Mutating a nanobody against a plasmid stabilization protein

The target is a plasmid stabilization protein from an Actinomycetota bacterium: MIYKVVFKGTTLKQLNRLPKADKARINAAIELLKTNPVPPAAKKLRDRPGYRIRVGNYRIIYHFEKSEIQILILKISHRKNVYQIN

The starting nanobody, numbered sequentially along its chain: DVQLVESGGGLVQPGGSLRLSCAYSGSIDRLLIADWYRQAPGKERELVAGIVISITGGADSTNYADSVKGRFTISRDSAKNTVYLQMNSLKPEDTAVYYCNAFLAARGRFYDYWGQGTQVTVSS

A model of the two together, with the target as the first chain:
Amino acid sequence: MIYKVVFKGTTLKQLNRLPKADKARINAAIELLKTNPVPPAAKKLRDRPGYRIRVGNYRIIYHFEKSEIQILILKISHRKNVYQIN
Amino acid sequence: DVQLVESGGGLVQPGGSLRLSCAYSGSIDRLLIADWYRQAPGKERELVAGIVISITGGADSTNYADSVKGRFTISRDSAKNTVYLQMNSLKPEDTAVYYCNAFLAARGRFYDYWGQGTQVTVSS
């Protein structure tokens, strides 16, 4: 089963404006979600429906609908502690 | 943990060929992207070639710096956990330390790992 990815709001514009290397990493992580919407790297959000994954200095908030076979990219944001990534 | 080891560098005449290898090992869930970078003395590190690994059964996607298109080919052998850079028609301008970089899923997270580099010297 391969999910269709839908970018909500300004998230596609945000992604396309990122440095090339960062965009590539985020796209690769999203491609993984299409075959497994809850990979080991995903964490369920505590206070609302949805999940997050961290890719380098970025955090991606998403939701998926099994009945519609869709992944909704809801937010792409920077992490505050960018210099501490290993 | 994860380790990347480059090999295949050396001294070669202009017009010659070399094949670089990047062997990756350790607790890896999935390799997602492999890149080759290079850095010549006094210059910034630059992307040379990259491969985005298909996870849906389709073809991998490759990309190259303009300066190496048609001369360099990136490839992989998943059975050997190795990424290759075939370098043909080498020029003195290709002299640099070559680094492999892997973007991968491991231990519930996404990581970038770097090798230590391998020297390529093109000299007459």

All structures and binding effects here are computed, not measured, and the predictions may be mistaken.

1. The double mutant I33F and R109Y scores far below the starting design. In the original, I33 in CDR1 rests against the target's helical residues A24 and A28, while R109 in CDR3 lies near the target's K43, another positive charge. The mutant has no reliable modelled pose. A phenyl ring may be too bulky against that helix, but either mutation could be responsible.

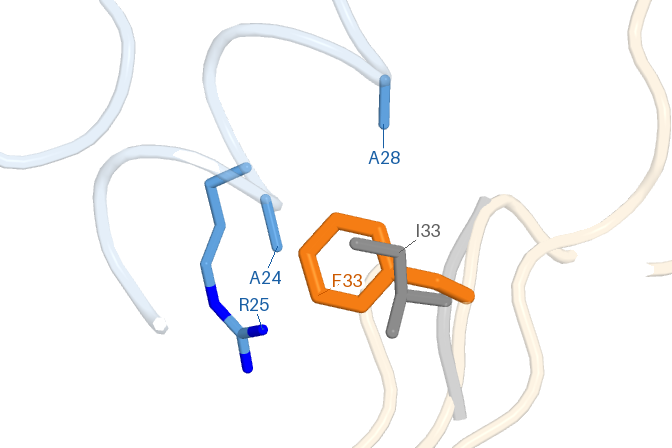
I33F laid onto the earlier design's pose beside target A24, R25 and A28, with the old side chain gray, the new one orange and the target's residues blue. Throughout, dashed lines are the polar contacts of just the one model drawn; the text counts only contacts that most of the models share.

2. I55A, in CDR2, outperforms the starting design in silico. Alanine keeps the contacts that isoleucine makes with the target's E31 and L32, and the neighboring binder residue T56 now reaches target T35. Trimming the branched side chain may let the loop settle more comfortably. This mutant becomes the best design so far.

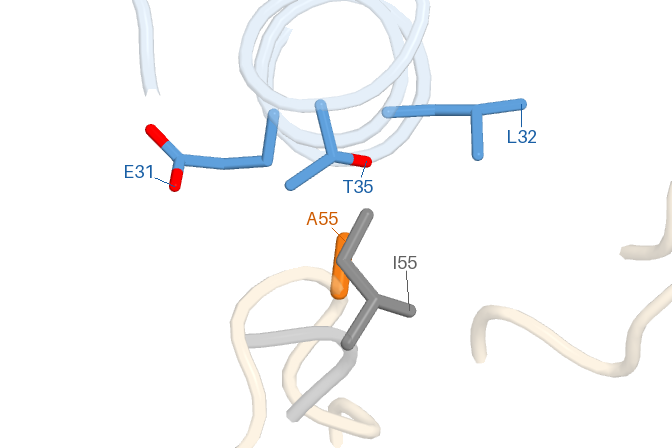
I55A with target residues E31, L32 and T35.

3. Combining R30S with F110Y is predicted to weaken binding sharply. The binder's R30, in CDR1, lies against target L32, and F110 in CDR3 occupies a hydrophobic patch formed by target A29, L32, A41, I53 and V55. The mutant cannot be placed with confidence. Serine may be too short to reach, or tyrosine's hydroxyl may be unwelcome in so greasy a site, and the pair cannot tell us which.

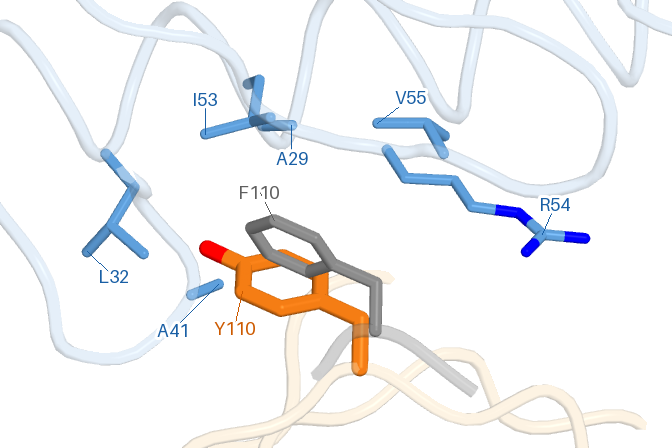
F110Y laid onto the earlier design's pose, with target A29, L32, A41, I53, R54 and V55.

4. G108S is strongly disfavored by the calculation. This CDR3 glycine only grazes the target loop at P40 and A41, yet with serine the model finds no trustworthy binding position. Such light contacts do not explain so large a loss, though an effect on the shape of CDR3 is possible.

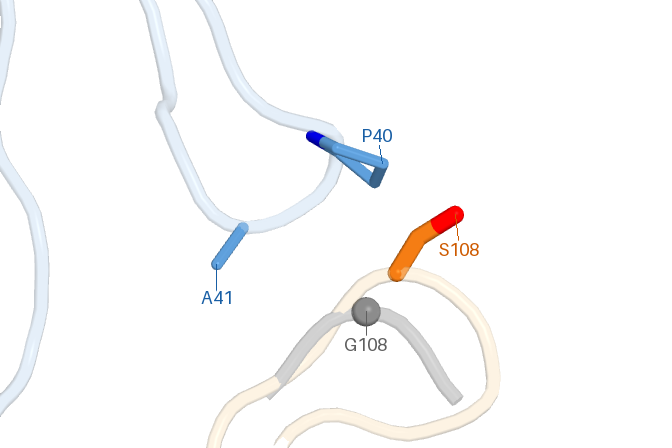
G108S with target residues P40 and A41.

5. Y111D scores above the best design so far. The CDR3 tyrosine has no consistent contact with the target, and aspartate merely brushes target G56. The larger changes are elsewhere: the backbone of binder F110 now hydrogen-bonds to the backbone of target R54 and G56, and binder D29 meets target P40. The mutation probably helps indirectly, by letting CDR3 lie along the edge of the target's strand. It is carried forward with I55A.

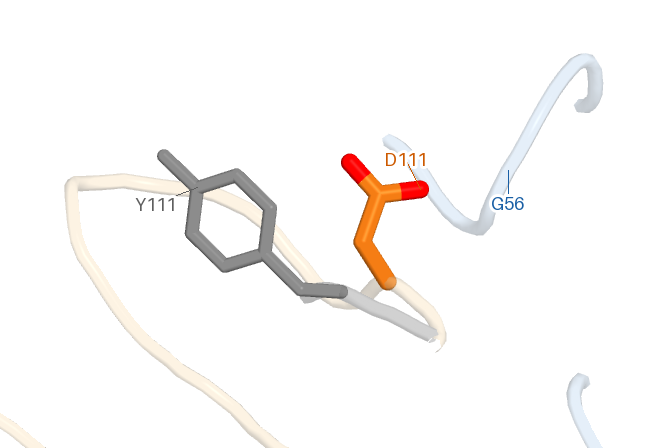
Y111D with target residue G56.

6. V52F, in CDR2, underperforms in silico. Neither valine nor phenylalanine makes lasting contact with the target, so the contacts offer no explanation. The larger ring might disturb the nanobody's own packing, and valine stays.

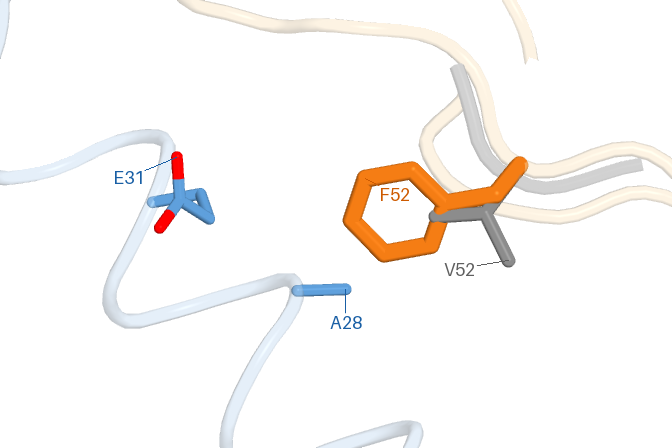
V52F with target residues A28 and E31.

7. The calculation puts A55D far behind the best design so far. In the current model, the binder's A55 sits against target E31, whereas aspartate sits against target L32 instead. A carboxylate is likely a poor match for both neighbors, since it would repel the glutamate and give up water next to the leucine with nothing in return.

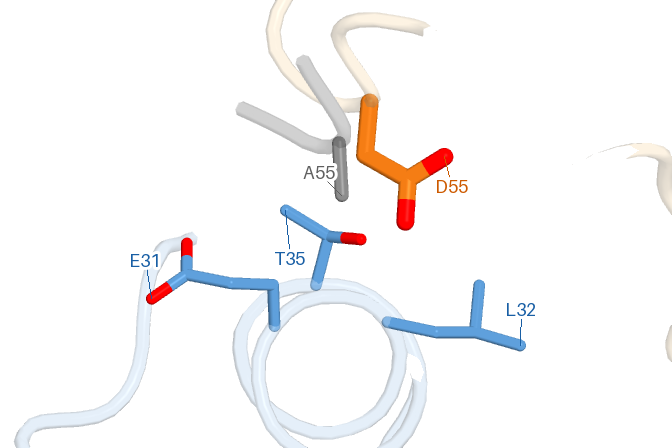
A55D with target residues E31, L32 and T35.

8. Together, F103W and F110M are predicted to weaken binding greatly. F103 in CDR3 leans on target R25, A28 and V55, while F110 fills the hydrophobic patch and makes the backbone bonds to target R54 and G56. No dependable pose emerges for the mutant. Tryptophan may crowd the first site and flexible methionine may fill the second less well than a flat ring, but their effects cannot be separated.

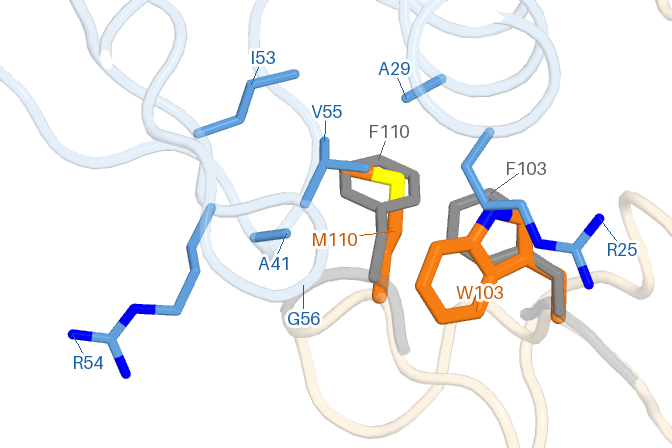
F110M and F103W laid onto the earlier design's pose, with target R25, A29, A41, I53, R54, V55 and G56.

9. F110E scores far below the best design so far. It puts a charged side chain where phenylalanine nestles among target A29, L32, A41, I53 and V55, and the model can no longer settle on a complex. As a single mutation, this shows that position 110 matters in its own right. The likely reason is that glutamate gives up the ring's hydrophobic contact and is costly to bury.

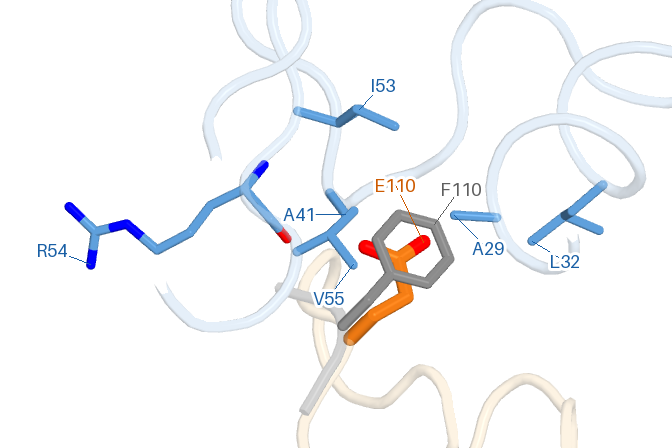
F110E laid onto the earlier design's pose, with target A29, L32, A41, I53, R54 and V55.

10. The pair D35Y and D111S is disfavored by the calculation. The binder's D35, in CDR1, forms a salt bridge with target R25, which tyrosine only skims. Serine at 111 loses the faint contact with target G56, while binder D112 gains some packing against R25. Losing the salt bridge is a plausible cause, although the mutant also removes an aspartate that helped earlier.

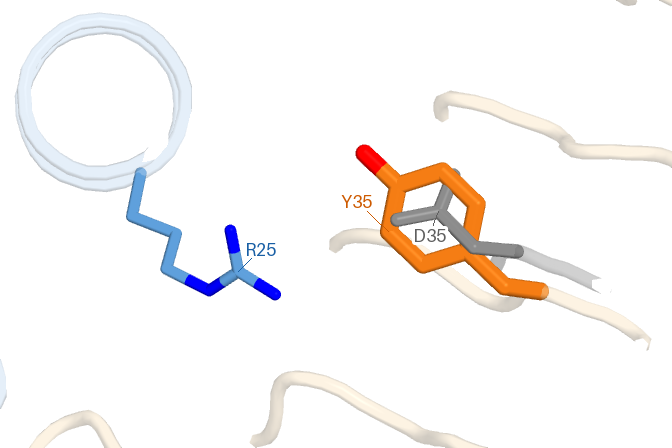
D35Y with target residue R25.

11. With N101H, predicted binding becomes much weaker. The asparagine in CDR3 hydrogen-bonds to target R25, and the histidine mutant has no convincing pose. Histidine can form hydrogen bonds too, but its ring is larger and presents its polar atoms differently. It may simply not fit around an arginine already engaged by the binder's D35, F103 and D112.

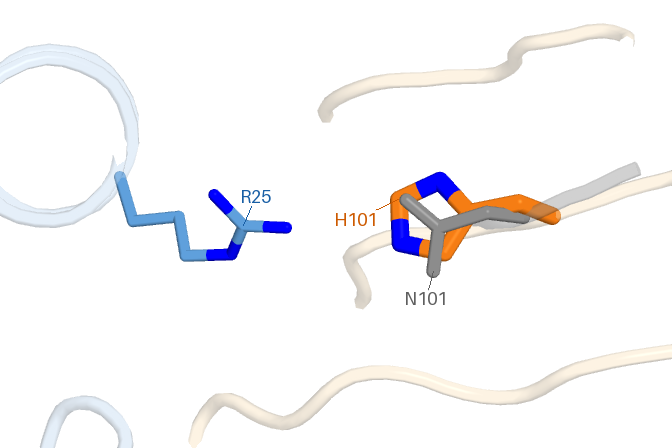
N101H with target residue R25.

12. D35E outperforms the best design so far by a wide margin in silico. Both aspartate and glutamate form the salt bridge with target R25, so the kind of contact is unchanged. The extra methylene presumably lets the carboxylate meet the arginine at a better distance or angle. D35E is kept, joining I55A and Y111D.

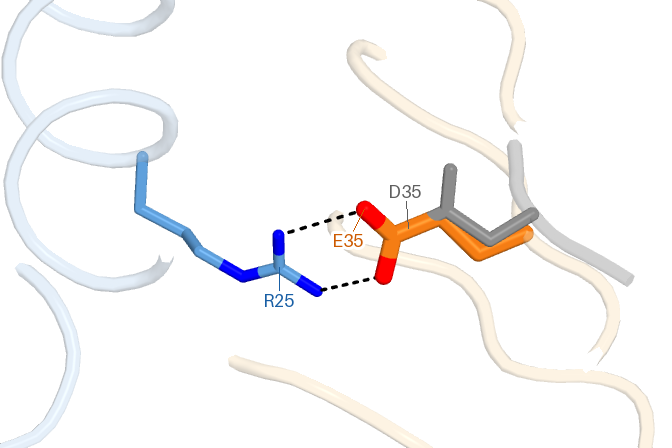
D35E with target residue R25.

13. A55Y scores about level with the best design so far. Alanine here touches target E31 and makes a backbone hydrogen bond to target T35, and tyrosine trades these for contact with target L32. The exchange appears to be roughly even, which suggests that this position has room for a large uncharged side chain. Alanine is retained.

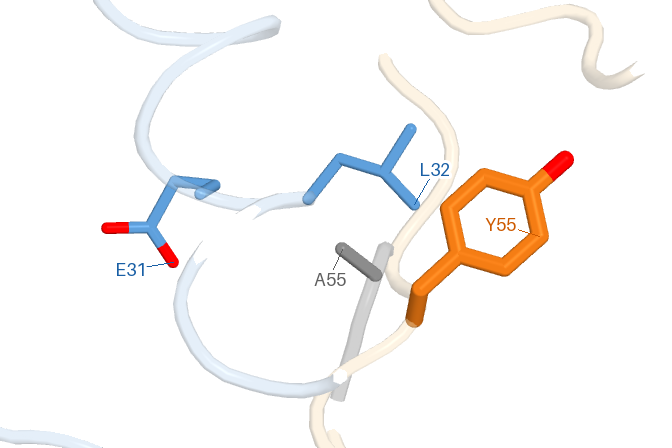
A55Y with target residues E31 and L32.

14. N101D is predicted to leave binding essentially unchanged. The hydrogen bond to target R25 becomes a salt bridge, with a side chain of nearly the same shape. Because the binder's E35 and D112 already pair with that arginine, another negative charge may bring as much repulsion as attraction. Set beside the histidine result, this suggests that compact polar shape matters more here than charge. N101 stays.

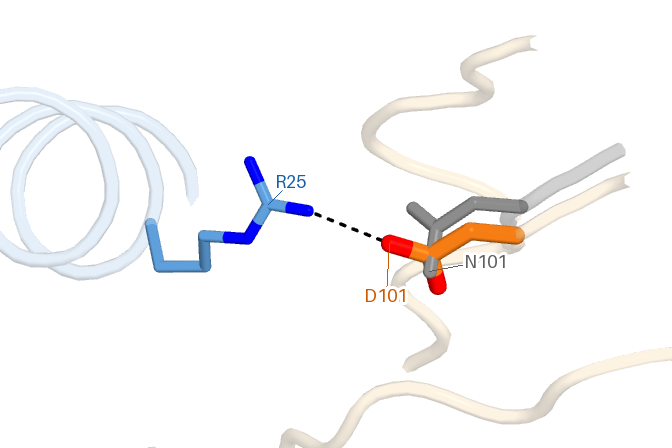
N101D with target residue R25.

15. A55L together with G108D is favored by the calculation. Leucine lies against both E31 and L32 of the target, while aspartate at 108 lightly touches target A41 and K43. Binder R107 gains a backbone hydrogen bond with target A41, and binder T56 loses its contact with target T35. Better hydrophobic contact and an acid near a lysine could each help, but neither mutation is tested alone. Given the serine result, it is notable that 108 need not be glycine. Both mutations are carried forward.

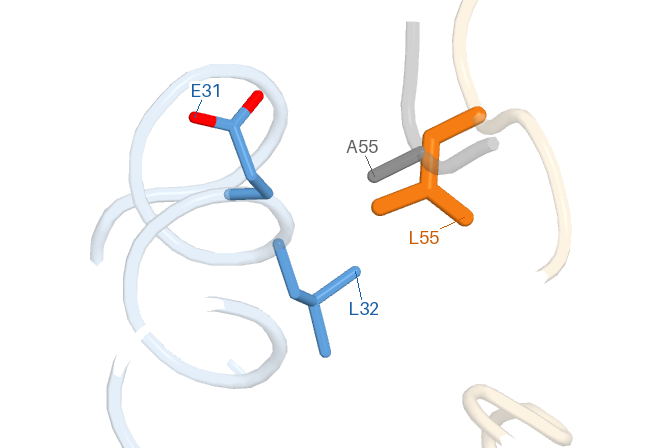
A55L with target residues E31 and L32.

16. F103W with D108V underperforms badly in silico. The mutations enlarge the ring that sits on target R25, A28 and V55, and remove the acid near target K43. The resulting pose is too uncertain to read. Both mutants containing F103W have now fared very poorly, which casts suspicion on tryptophan, but each carries a second change that could account for the loss.

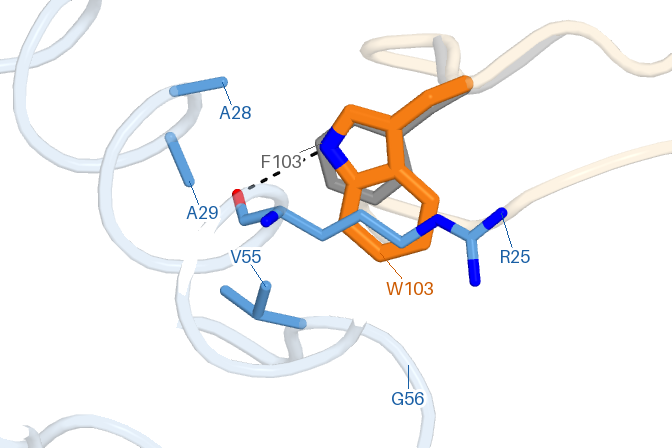
F103W with target residues R25, A28, A29, V55 and G56.

17. The mutant carrying R109Q and F110Y scores far below the best design so far. Binder R109 now lies against target R54 despite their matching charges, and glutamine keeps that contact while adding a hydrogen bond. Tyrosine preserves the hydrophobic contacts and backbone bonds of F110. Elsewhere, binder R30 gains contact with target L32, but D29 leaves target P40 and F103 leaves target A28. A buried hydroxyl may be nudging the interface out of place, which would fit the earlier F110Y mutant, though R109Q cannot be cleared.

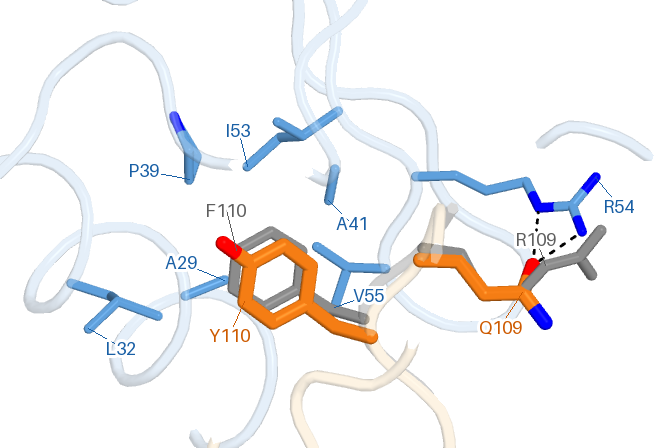
F110Y and R109Q with target residues A29, L32, P39, A41, I53, R54 and V55.

18. R109K is neither favored nor disfavored by the calculation. Like arginine, lysine rests against target R54 and holds a positive charge close to it. The two long basic side chains seem interchangeable here, and R109 is retained.

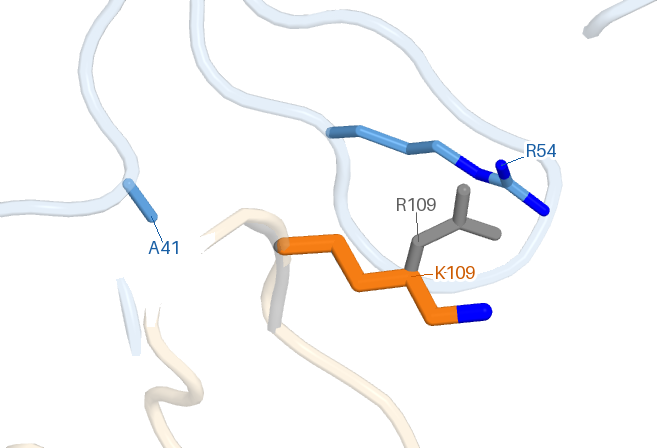
R109K with target residues A41 and R54.

The best design overall comes from mutant 15 and differs from the start by D35E, I55L, G108D and Y111D. It scores far above the starting nanobody, and its interface is predicted with confidence.

Its sequence is: DVQLVESGGGLVQPGGSLRLSCAYSGSIDRLLIAEWYRQAPGKERELVAGIVISLTGGADSTNYADSVKGRFTISRDSAKNTVYLQMNSLKPEDTAVYYCNAFLAARDRFDDYWGQGTQVTVSS

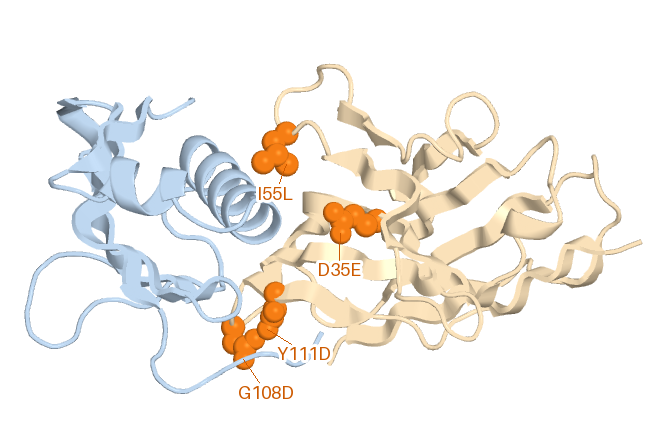
The final complex, with the target pale blue, the binder pale orange and the side chains that differ from the start shown as orange spheres.

The predictions favor a binder that surrounds the target's R25 with well-fitted polar groups and fills the hydrophobic patch nearby. Around R25, that means glutamate at binder position 35 in preference to aspartate, a compact asparagine or aspartate at 101, and the salt bridge from D112. For the patch formed by target A29, L32, A41, I53 and V55, it means phenylalanine at 110, as every mutant that replaces it scores far lower. The binder's F103 and I33 cover the target helix around A28 and are best left alone, although larger rings there were tried only alongside other mutations.

The calculation also favors a CDR3 that makes backbone hydrogen bonds to target A41, R54 and G56, as it does in the final design with aspartates at 108 and 111. Binder position 55, facing target E31 and L32, accepts uncharged side chains of quite different sizes, and 109 takes arginine or lysine. The changes to avoid, by these predictions, are an acid at 55 or 110, histidine at 101, serine at 108, phenylalanine at 52 and, probably, tyrosine at 110 or loss of the acid at 35.